The starting design was a 78-residue, three-helix minibinder that sat against its target, a cobalamin ABC transporter substrate-binding protein from Polyangiaceae, mainly through its first two helices. All structures and effects described here came from computational prediction, and none was confirmed by experiment.

Target sequence: MLRALAPRMMPAAGAAPLRLALAALATVGPAGGCVADHERPAASVDSQAGLPPWEGRAREVFDDNIEPAAVGFSLDGPSPRSDPFLRERAQTGDVVARVRVNTVTVDSIGEQSTYHLGIQVGYPPLATPRAPDRAFELHIRPQSRAFGVAKAIDARLRGLTFIAFIRRFAGEAGEPEIHWHLSPDTAEVAAAVKEAVVLGELSAP

Starting design: SLAKKDFSKETVREALEVLFEALYNTVKERGKDEERYRRELEELKRAFENLRESQGEKYPELNEDMDEFERELREAMQ

Predicted structure:
């Protein structure tokens, strides 16, 4: 019975190949690259056409937060596979990928600070991108959920990697805005994201 | 719909591998939350059926792997 589970596609170890790094190899479709999309910027056509409002549940799903566990803080919470917010982020994000923080700058006006994280989207993405961008600037304002983490870690955010969920929304000033969430860059989170993406694709009407 | 998508064989194989891993991880958590276990298995079943109905006839060389997934899923649902 179990010998049928260890064909050439499985590790040579036999009966337990399904739980190993094969999921990491299966995470990446060759179509995950979106280099062709940069030739026609969407912003020049219609900056807000078809973008959802950032309201209600969307504010919880794309909540402008860095999970404290992603920067080494201890936290209680559900496992990635059982986290309904992770699933929704993975299934509805315009960009779902590993990212690296390349720059951290702080813009101070009066006593108010805003952190600007320049992030680079890693190849390959964890889900087929719905936006062509390979870089983003994330804003962390005093009212953002991530503010405490950003203030505590500050410049040490530079060089860190995360699994990012990014979505575009209709903005208040007539320009699109992004909202996001950063999770730990771990194999466990990546696997949960890939599972969520596949289930979403196979459940689409 | 899924019927209109042109999945490559490699894409179908990769989706099936993700389903195998998800099934394995669901089975590992058996006994901790029976309602969740049943719900996850039903979701995997629907996802697998959608994959097979939309793409299964395109790649008969994957039938053995799909039959194996279905067998393991049926065993887990007992």
């Amino acid at each position: 019975m179990l010998r049928a589970l260890a064909p050439r596609m499985m590790p040579a170890a036999g009966a337990a190949p399904l739980r190993l790094a094969l999921a990491a190899l299966a995470t990446v479709g060759p179509a995950g690259g979106c280099v062709a999309d940069h030739e026609r910027p969407a912003a020049s056509v219609d900056s807000q056409a078809g973008l959802p409002p950032w309201e209600g549940r969307a504010r919880e799903v794309f909540d402008d937060n860095i999970e404290p566990a992603a920067v080494g803080f201890s936290l209680d919470g559900p496992s990635p596979r059982s986290d309904p917010f992770l699933r929704e982020r993975a299934q509805t994000g315009d960009v779902v990928a590993r990212v690296r923080v390349n720059t951290v700058t702080v813009d101070s006006i009066g006593e108010q600070s805003t952190y600007h994280l320049g992030i680079q989207v890693g190849y390959p993405p964890l889900a087929t991108p719905r936006a062509p961008d390979r870089a983003f600037e994330l804003h962390i304002r005093p009212q953002s959920r991530a503010f405490g983490v950003a203030k505590a870690i500050d410049a040490r955010l530079r060089g860190l990697t995360f699994i990012a969920f990014i979505r575009r929304f209709a903005g208040e000033a007539g320009e699109p805005e992004i909202h996001w969430h950063l999770s730990p860059d771990t194999a466990e989170v990546a696997a949960a994201v890939k599972e969520a993406v596949v289930l979403g694709e196979l459940s689409a009407p | 719909s899924l019927a209109k998508k042109d999945f490559s064989k490699e894409t179908v194989r990769e989706a099936l591998e993700v389903l195998f891993e998800a099934l394995y991880n669901t089975v590992k958590e058996r006994g901790k939350d029976e309602e969740r276990y049943r719900r996850e298995l039903e979701e995997l079943k629907r996802a697998f059926e959608n994959l097979r109905e939309s793409q299964g006839e395109k790649y008969p060389e994957l039938n053995e792997d799909m039959d194996e997934f279905e067998r393991e899923l049926r065993e887990a649902m007992q």

Much of the contact was with one target helix. Binder Val18 lay against its Glu195 and Val198, while binder Leu2, Leu19, Ala47 and Leu51 gathered around its Leu202, whose backbone hydrogen-bonded to binder Asn50. Nearby was a polar patch, where target Arg81 formed a salt bridge with binder Glu40, hydrogen-bonded to Thr26 and the Ala22 backbone, and rested against Asn25. Binder Arg36 hydrogen-bonded to target Ser82, and binder Glu43 paired with target Arg87. Binder Arg13 and Glu17 touched Met9 in a target loop.

Each mutant was built on the incumbent, the best design up to that point, and compared with it.

The first mutant, Leu2 to Ala, Asn25 to Tyr and Glu72 to Arg, looked like a step backward in the prediction. The shortened Ala2 left target Leu202 and only grazed Glu201. Tyr25 kept the contact with target Arg81, and position 72 stayed off the interface. As the pose moved, binder Glu29 gained a salt bridge to Arg81, but Glu43 came away from target Leu199. Lost nonpolar contact may have outweighed the new charge pair.

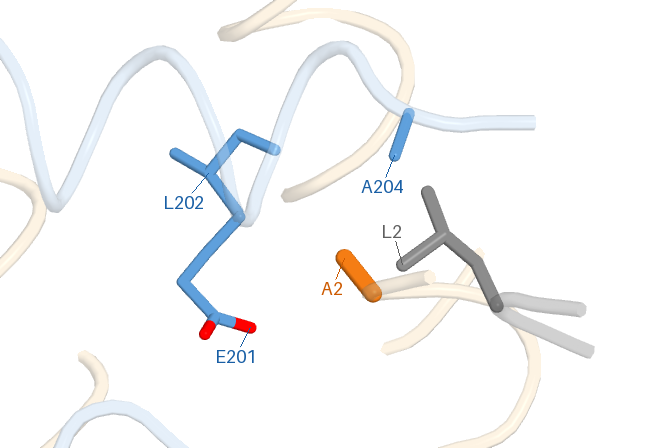
Leu2 to Ala near target Glu201, Leu202 and Ala204, with the old side chain gray, the new one orange and target residues blue. Here and below, any dashes link polar atoms that lie close in one sampled model; a bond that most other predictions lack is treated as absent in the text.

Predicted affinity after Val18 to Ile, Leu19 to Phe and Glu72 to Ile stood far below the incumbent's. Val18 had rested on target Glu195 and Val198, and Leu19 on Leu202, whereas Glu72 had no stable partner. The mutant could not be placed with confidence. Enlarging neighboring interface residues together may have crowded the target helix, but no single edit could be blamed.

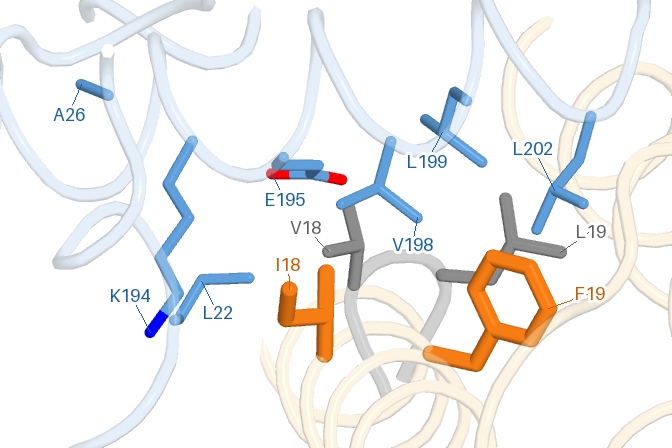
Val18 to Ile and Leu19 to Phe beside target Glu195, Val198, Leu199 and Leu202.

For modelled binding, the combination of Leu44 to Met, Ala47 to Pro and Glu68 to Arg was severely detrimental. No reliable complex emerged. Leu44 and Glu68 had only brushed the target, but Ala47 had sat against target Leu202. Proline lacks the backbone amide hydrogen that a helix needs, so distortion of the second helix was the likeliest explanation.

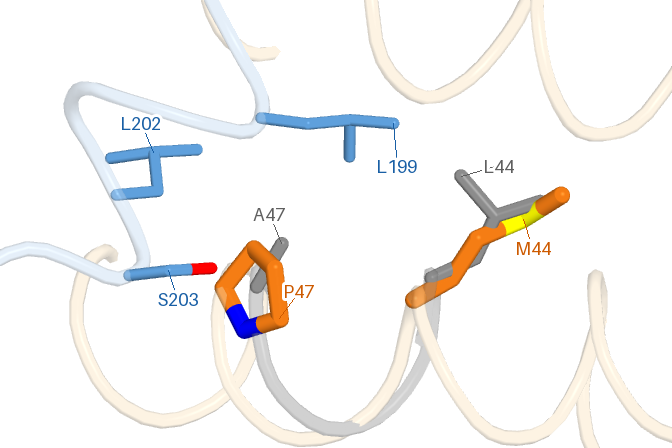
Ala47 to Pro and Leu44 to Met, overlaid on the earlier pose near target Leu199, Leu202 and Ser203.

When Glu14 to Tyr, Ala22 to Asn and Glu68 to Ile were introduced, the computed verdict was heavy impairment. Again the placement was uncertain. Positions 14 and 68 had contributed little contact, while Ala22 had lain against target Glu195 with its backbone bonded to Arg81. A larger, polar side chain may not have fitted so close an approach.

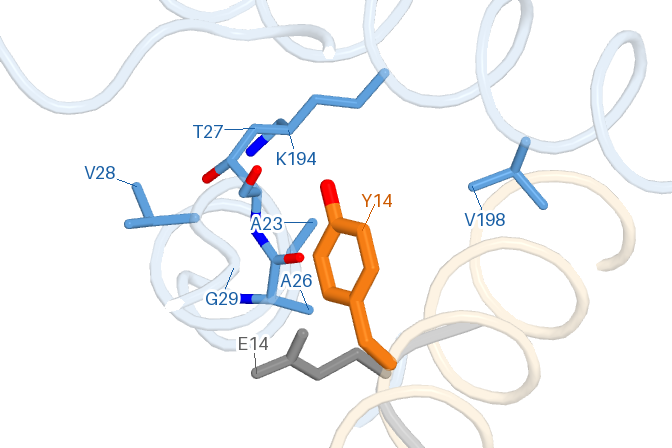
Glu14 to Tyr, overlaid on the earlier pose near target Ala23, Lys194 and Val198.

The Glu72 to His mutant looked like a wash in the model. Where the glutamate had made no lasting contact, the histidine reached target Leu5, and the shifted pose let binder Glu29 pair with target Arg81. Neither addition brought a clear predicted benefit, and the starting design remained the incumbent.

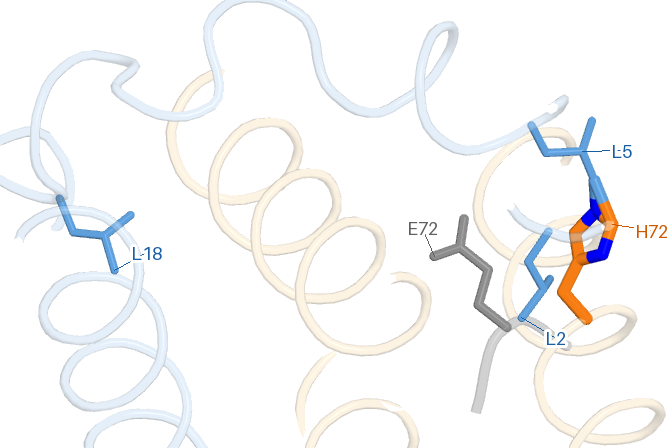
Glu72 to His near target Leu2, Leu5 and Leu18.

With Glu14 to Asp, Phe20 to Trp and Asp65 to Asn, expected affinity fell below that of the incumbent. Trp20 reached target Arg8 and Met9, which Phe20 had not held, and binder Tyr24 also settled on Met9. Asp14 skimmed target Leu20, while Asn65 gave up a faint touch on Met9. The contacts did not explain the decline, though they suggested that more aromatic packing on this loop was no guarantee of improvement.

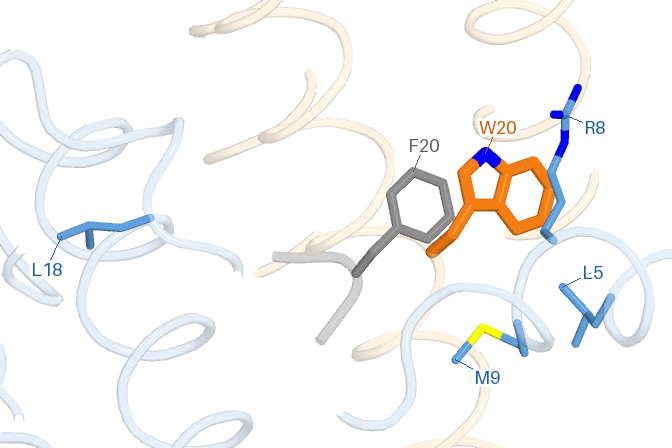
Phe20 to Trp near target Leu5, Arg8, Met9 and Leu18.

Together, Glu14 to Asp, Ala22 to Arg and Tyr24 to Leu were predicted to be strongly detrimental to binding. The model found no dependable arrangement. Of the original residues, only Ala22 had held a steady contact, and arginine there would have brought bulk and positive charge close to target Arg81. As with the asparagine, the result suggested a need for a small residue, although other edits accompanied both.

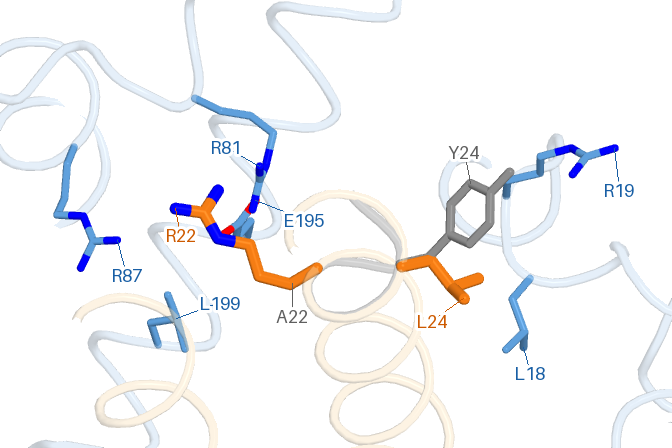
Ala22 to Arg and Tyr24 to Leu, overlaid on the earlier pose near target Arg81, Arg87, Glu195 and Leu199.

With Leu44 to Phe alone, the predicted verdict for binding was improvement. The leucine had scarcely reached target Leu199, whereas the phenylalanine packed against it in an adjusted pose. The larger ring probably filled spare room and buried more nonpolar surface. This mutant became the incumbent.

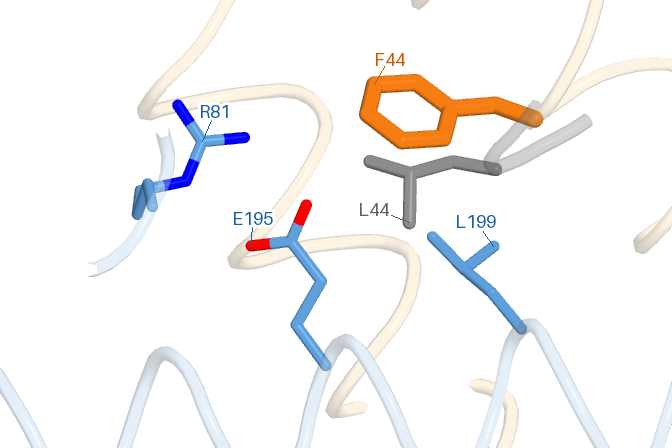
Leu44 to Phe beside target Arg81, Glu195 and Leu199.

The mutant carrying Ser1 to Met, Tyr24 to Trp and Leu51 to Ala looked like a long step backward in the prediction. Met1 lost the serine's contact with target Pro205, and Trp24 merely brushed target Arg3 and Leu5. Ala51 still touched target Leu202, but with much less side chain, and binder Leu2 slipped off that residue. Thinner cover over Leu202 was a plausible cause.

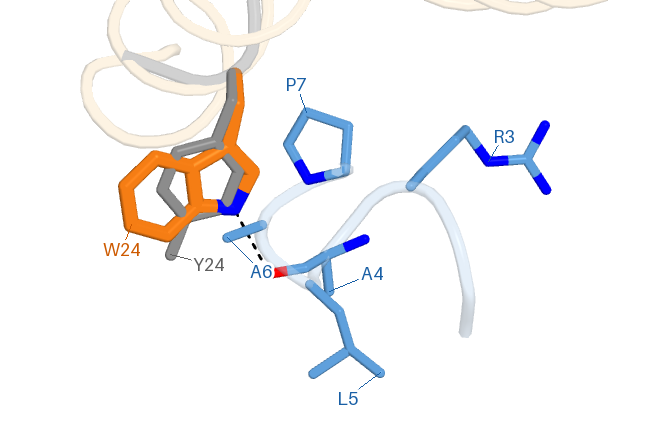
Tyr24 to Trp near target Arg3, Ala4 and Leu5, with the old binder overlaid on the new pose.

Modelled affinity after Thr11 to Glu, Ala15 to His and Val18 to Thr stood above the incumbent's. Ala15 had hardly met target Val198, but His15 lay against both Val198 and Leu202 and hydrogen-bonded to Glu201. A ring that can both pack and donate a hydrogen bond suited this mixed surface, making it the likeliest contributor. Thr18 kept target Val198 but lost Glu195, and position 11 remained unengaged. All three edits were carried forward.

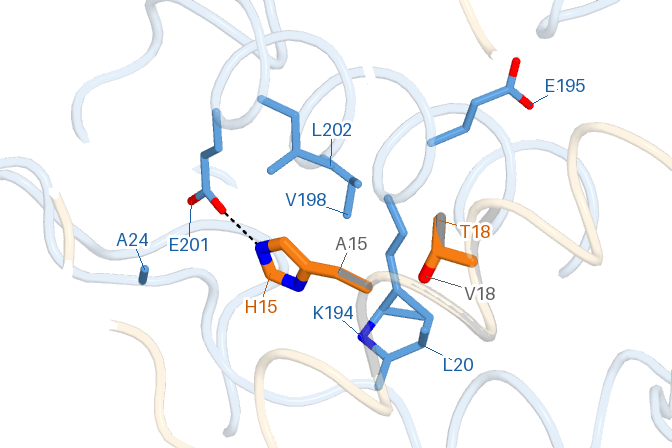
Val18 to Thr and Ala15 to His near target Glu195, Val198, Glu201 and Leu202, with the old binder overlaid on the new pose.

For predicted binding, Glu11 to Arg, Phe44 to Leu and Glu64 to Lys were jointly detrimental. Arg11 made a new salt bridge with target Glu201, and position 64 stayed out of contact. The restored Leu44 once more fell almost short of target Leu199. That agreed with the earlier single edit and suggested that the salt bridge could not replace the ring's packing.

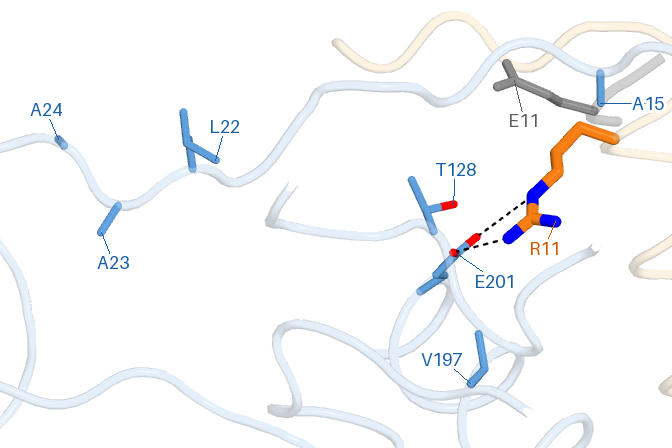
Glu11 to Arg near target Ala23, Val197 and Glu201.

Once Thr18 to Ile, Asn25 to Ala and Glu72 to Gln were introduced, the computed verdict was improvement. Thr18 had touched only target Val198, while Ile18 also reached Lys194 and Glu195, probably along their aliphatic stems. Ala25 retained the contact with target Arg81, and Gln72 dropped a contact that Glu72 had acquired with target Leu2. The three edits entered the incumbent together. Isoleucine was thus acceptable at 18 here, which cast suspicion on Phe19 or Ile72 in the second mutant, although the background had since changed.

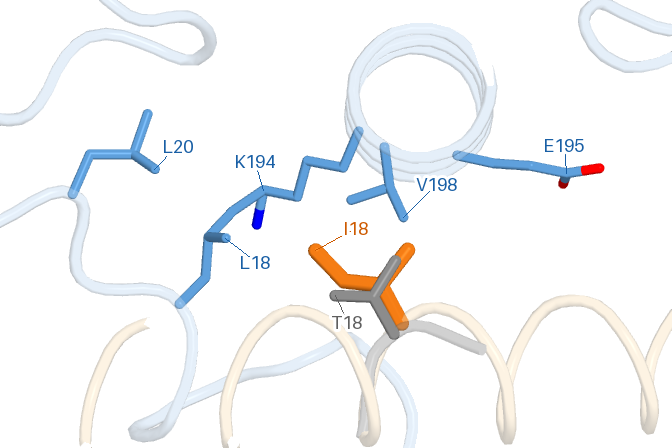
Thr18 to Ile beside target Lys194, Glu195 and Val198.

The Val27 to Met mutant looked, by prediction, like a wash. Neither side chain made a persistent contact with the target, so the longer methionine apparently had nothing to add despite some movement of the pose. Val27 was kept.

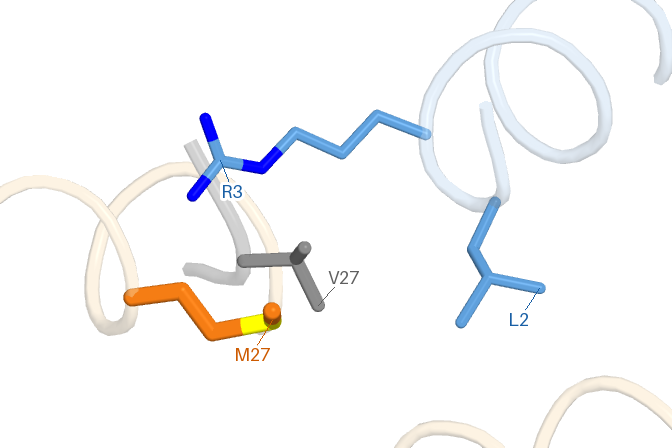
Val27 to Met near target Leu2 and Arg3.

Expected affinity after Gln72 to Ser stood about level with the incumbent's. Both residues stayed clear of the target. Together with the histidine result, this suggested that position 72 mattered little, and the glutamine stayed.

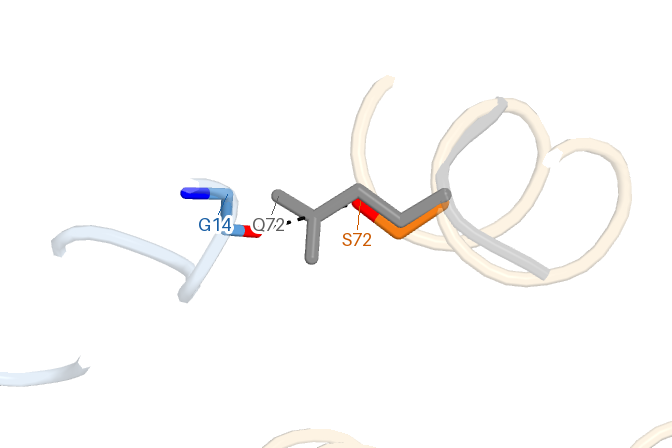
Gln72 to Ser near target Gly14, with the old binder overlaid on the new pose.

For computed binding, the set of Phe7 to His, Glu21 to Arg and Asp65 to Glu was detrimental. In the incumbent, Phe7 had leaned on target Leu202, Asp65 had paired with target Arg8, and Glu21 had grazed target Pro11 and Ala13. None of the replacements held a contact. The pose moved, also separating binder Leu19 from target Val198 and binder Glu40 from target Arg81. Both nonpolar and charged contacts were lost, and their shares in the decline could not be separated.

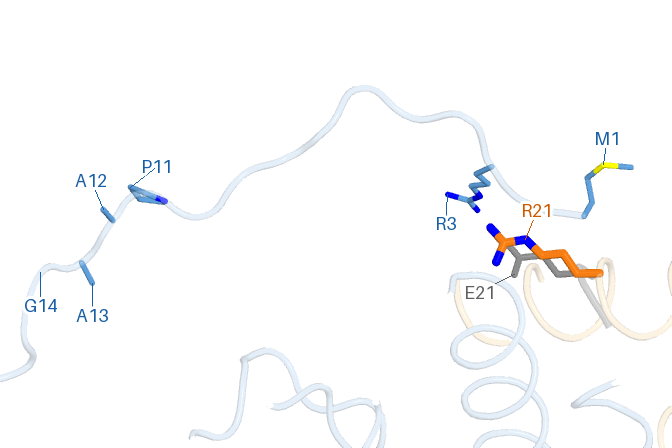
Glu21 to Arg near target Arg3, Pro11 and Ala13.

When Leu2 to Phe, Glu17 to Phe and Glu21 to Ile were introduced, the predicted verdict was impairment. Phe2 reached target Leu202, which binder Leu2 no longer touched steadily. Phe17, like the glutamate before it, found no partner, and Ile21 lost the light touch on target Pro11 and Ala13. The contacts gave no clear explanation, though trading charged residues for unpartnered hydrophobic ones may have been costly.

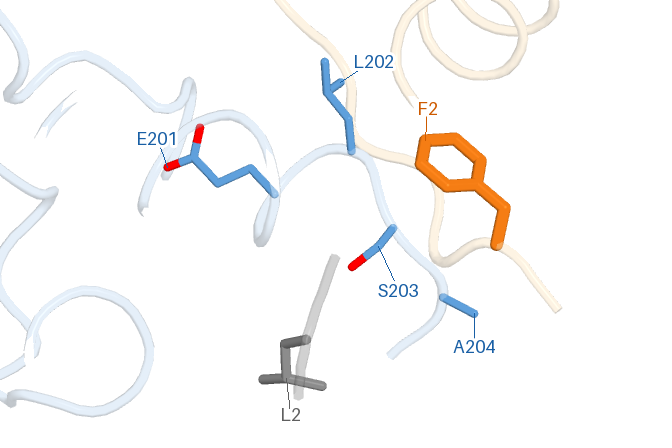
Leu2 to Phe near target Glu201, Leu202 and Ala204, with the old binder overlaid on the new pose.

The best design overall was the twelfth mutant, which differed from the start by Thr11 to Glu, Ala15 to His, Val18 to Ile, Asn25 to Ala, Leu44 to Phe and Glu72 to Gln. It was predicted to bind far better than the starting design, with a confidently modelled interface.

Final design: SLAKKDFSKEEVREHLEILFEALYATVKERGKDEERYRRELEEFKRAFENLRESQGEKYPELNEDMDEFERQLREAMQ

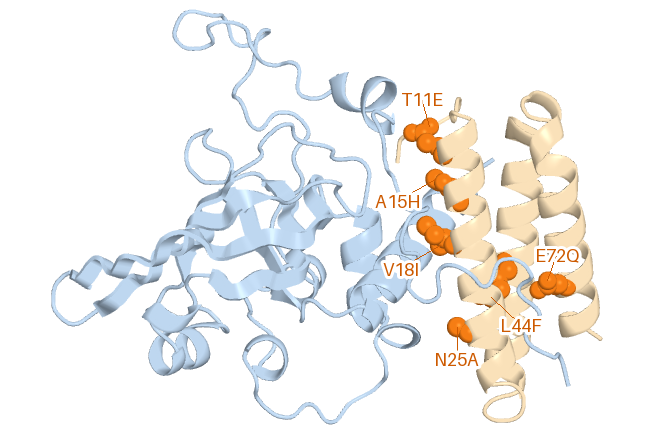
The whole final complex, with the target pale blue, the binder pale orange and side chains that differ from the start as orange spheres.

Above all, the predictions favored close nonpolar packing on the target helix from Lys194 to Leu202. Phenylalanine at binder position 44, against target Leu199, was the only gain isolated by a single edit. Histidine at 15, spanning target Val198, Glu201 and Leu202, and isoleucine at 18 each arrived with other edits, so their credit was inferred. Binder Leu19 covered target Val198, while Phe7, Ala47 and Leu51 enclosed target Leu202 and Asn50 bonded to its backbone.

The favored designs also kept the polar anchors. Binder Glu40, Thr26 and the backbone of a small Ala22 held target Arg81, Glu43 paired with target Arg87, and Arg36 bonded to target Ser82. In the final design, binder Asp65 also paired with target Arg8. Positions 27 and 72 tolerated the single edits tried but offered no clear gain.

Judging from mutants that mostly carried several edits, the predictions argued against larger residues at 22, phenylalanine at 19, proline at 47, smaller side chains around target Leu202, and hydrophobic residues left without a partner. Extra contacts with the target's N-terminal stretch did not pay off, and new salt bridges did not appear to make up for lost packing on target Leu199 and Leu202.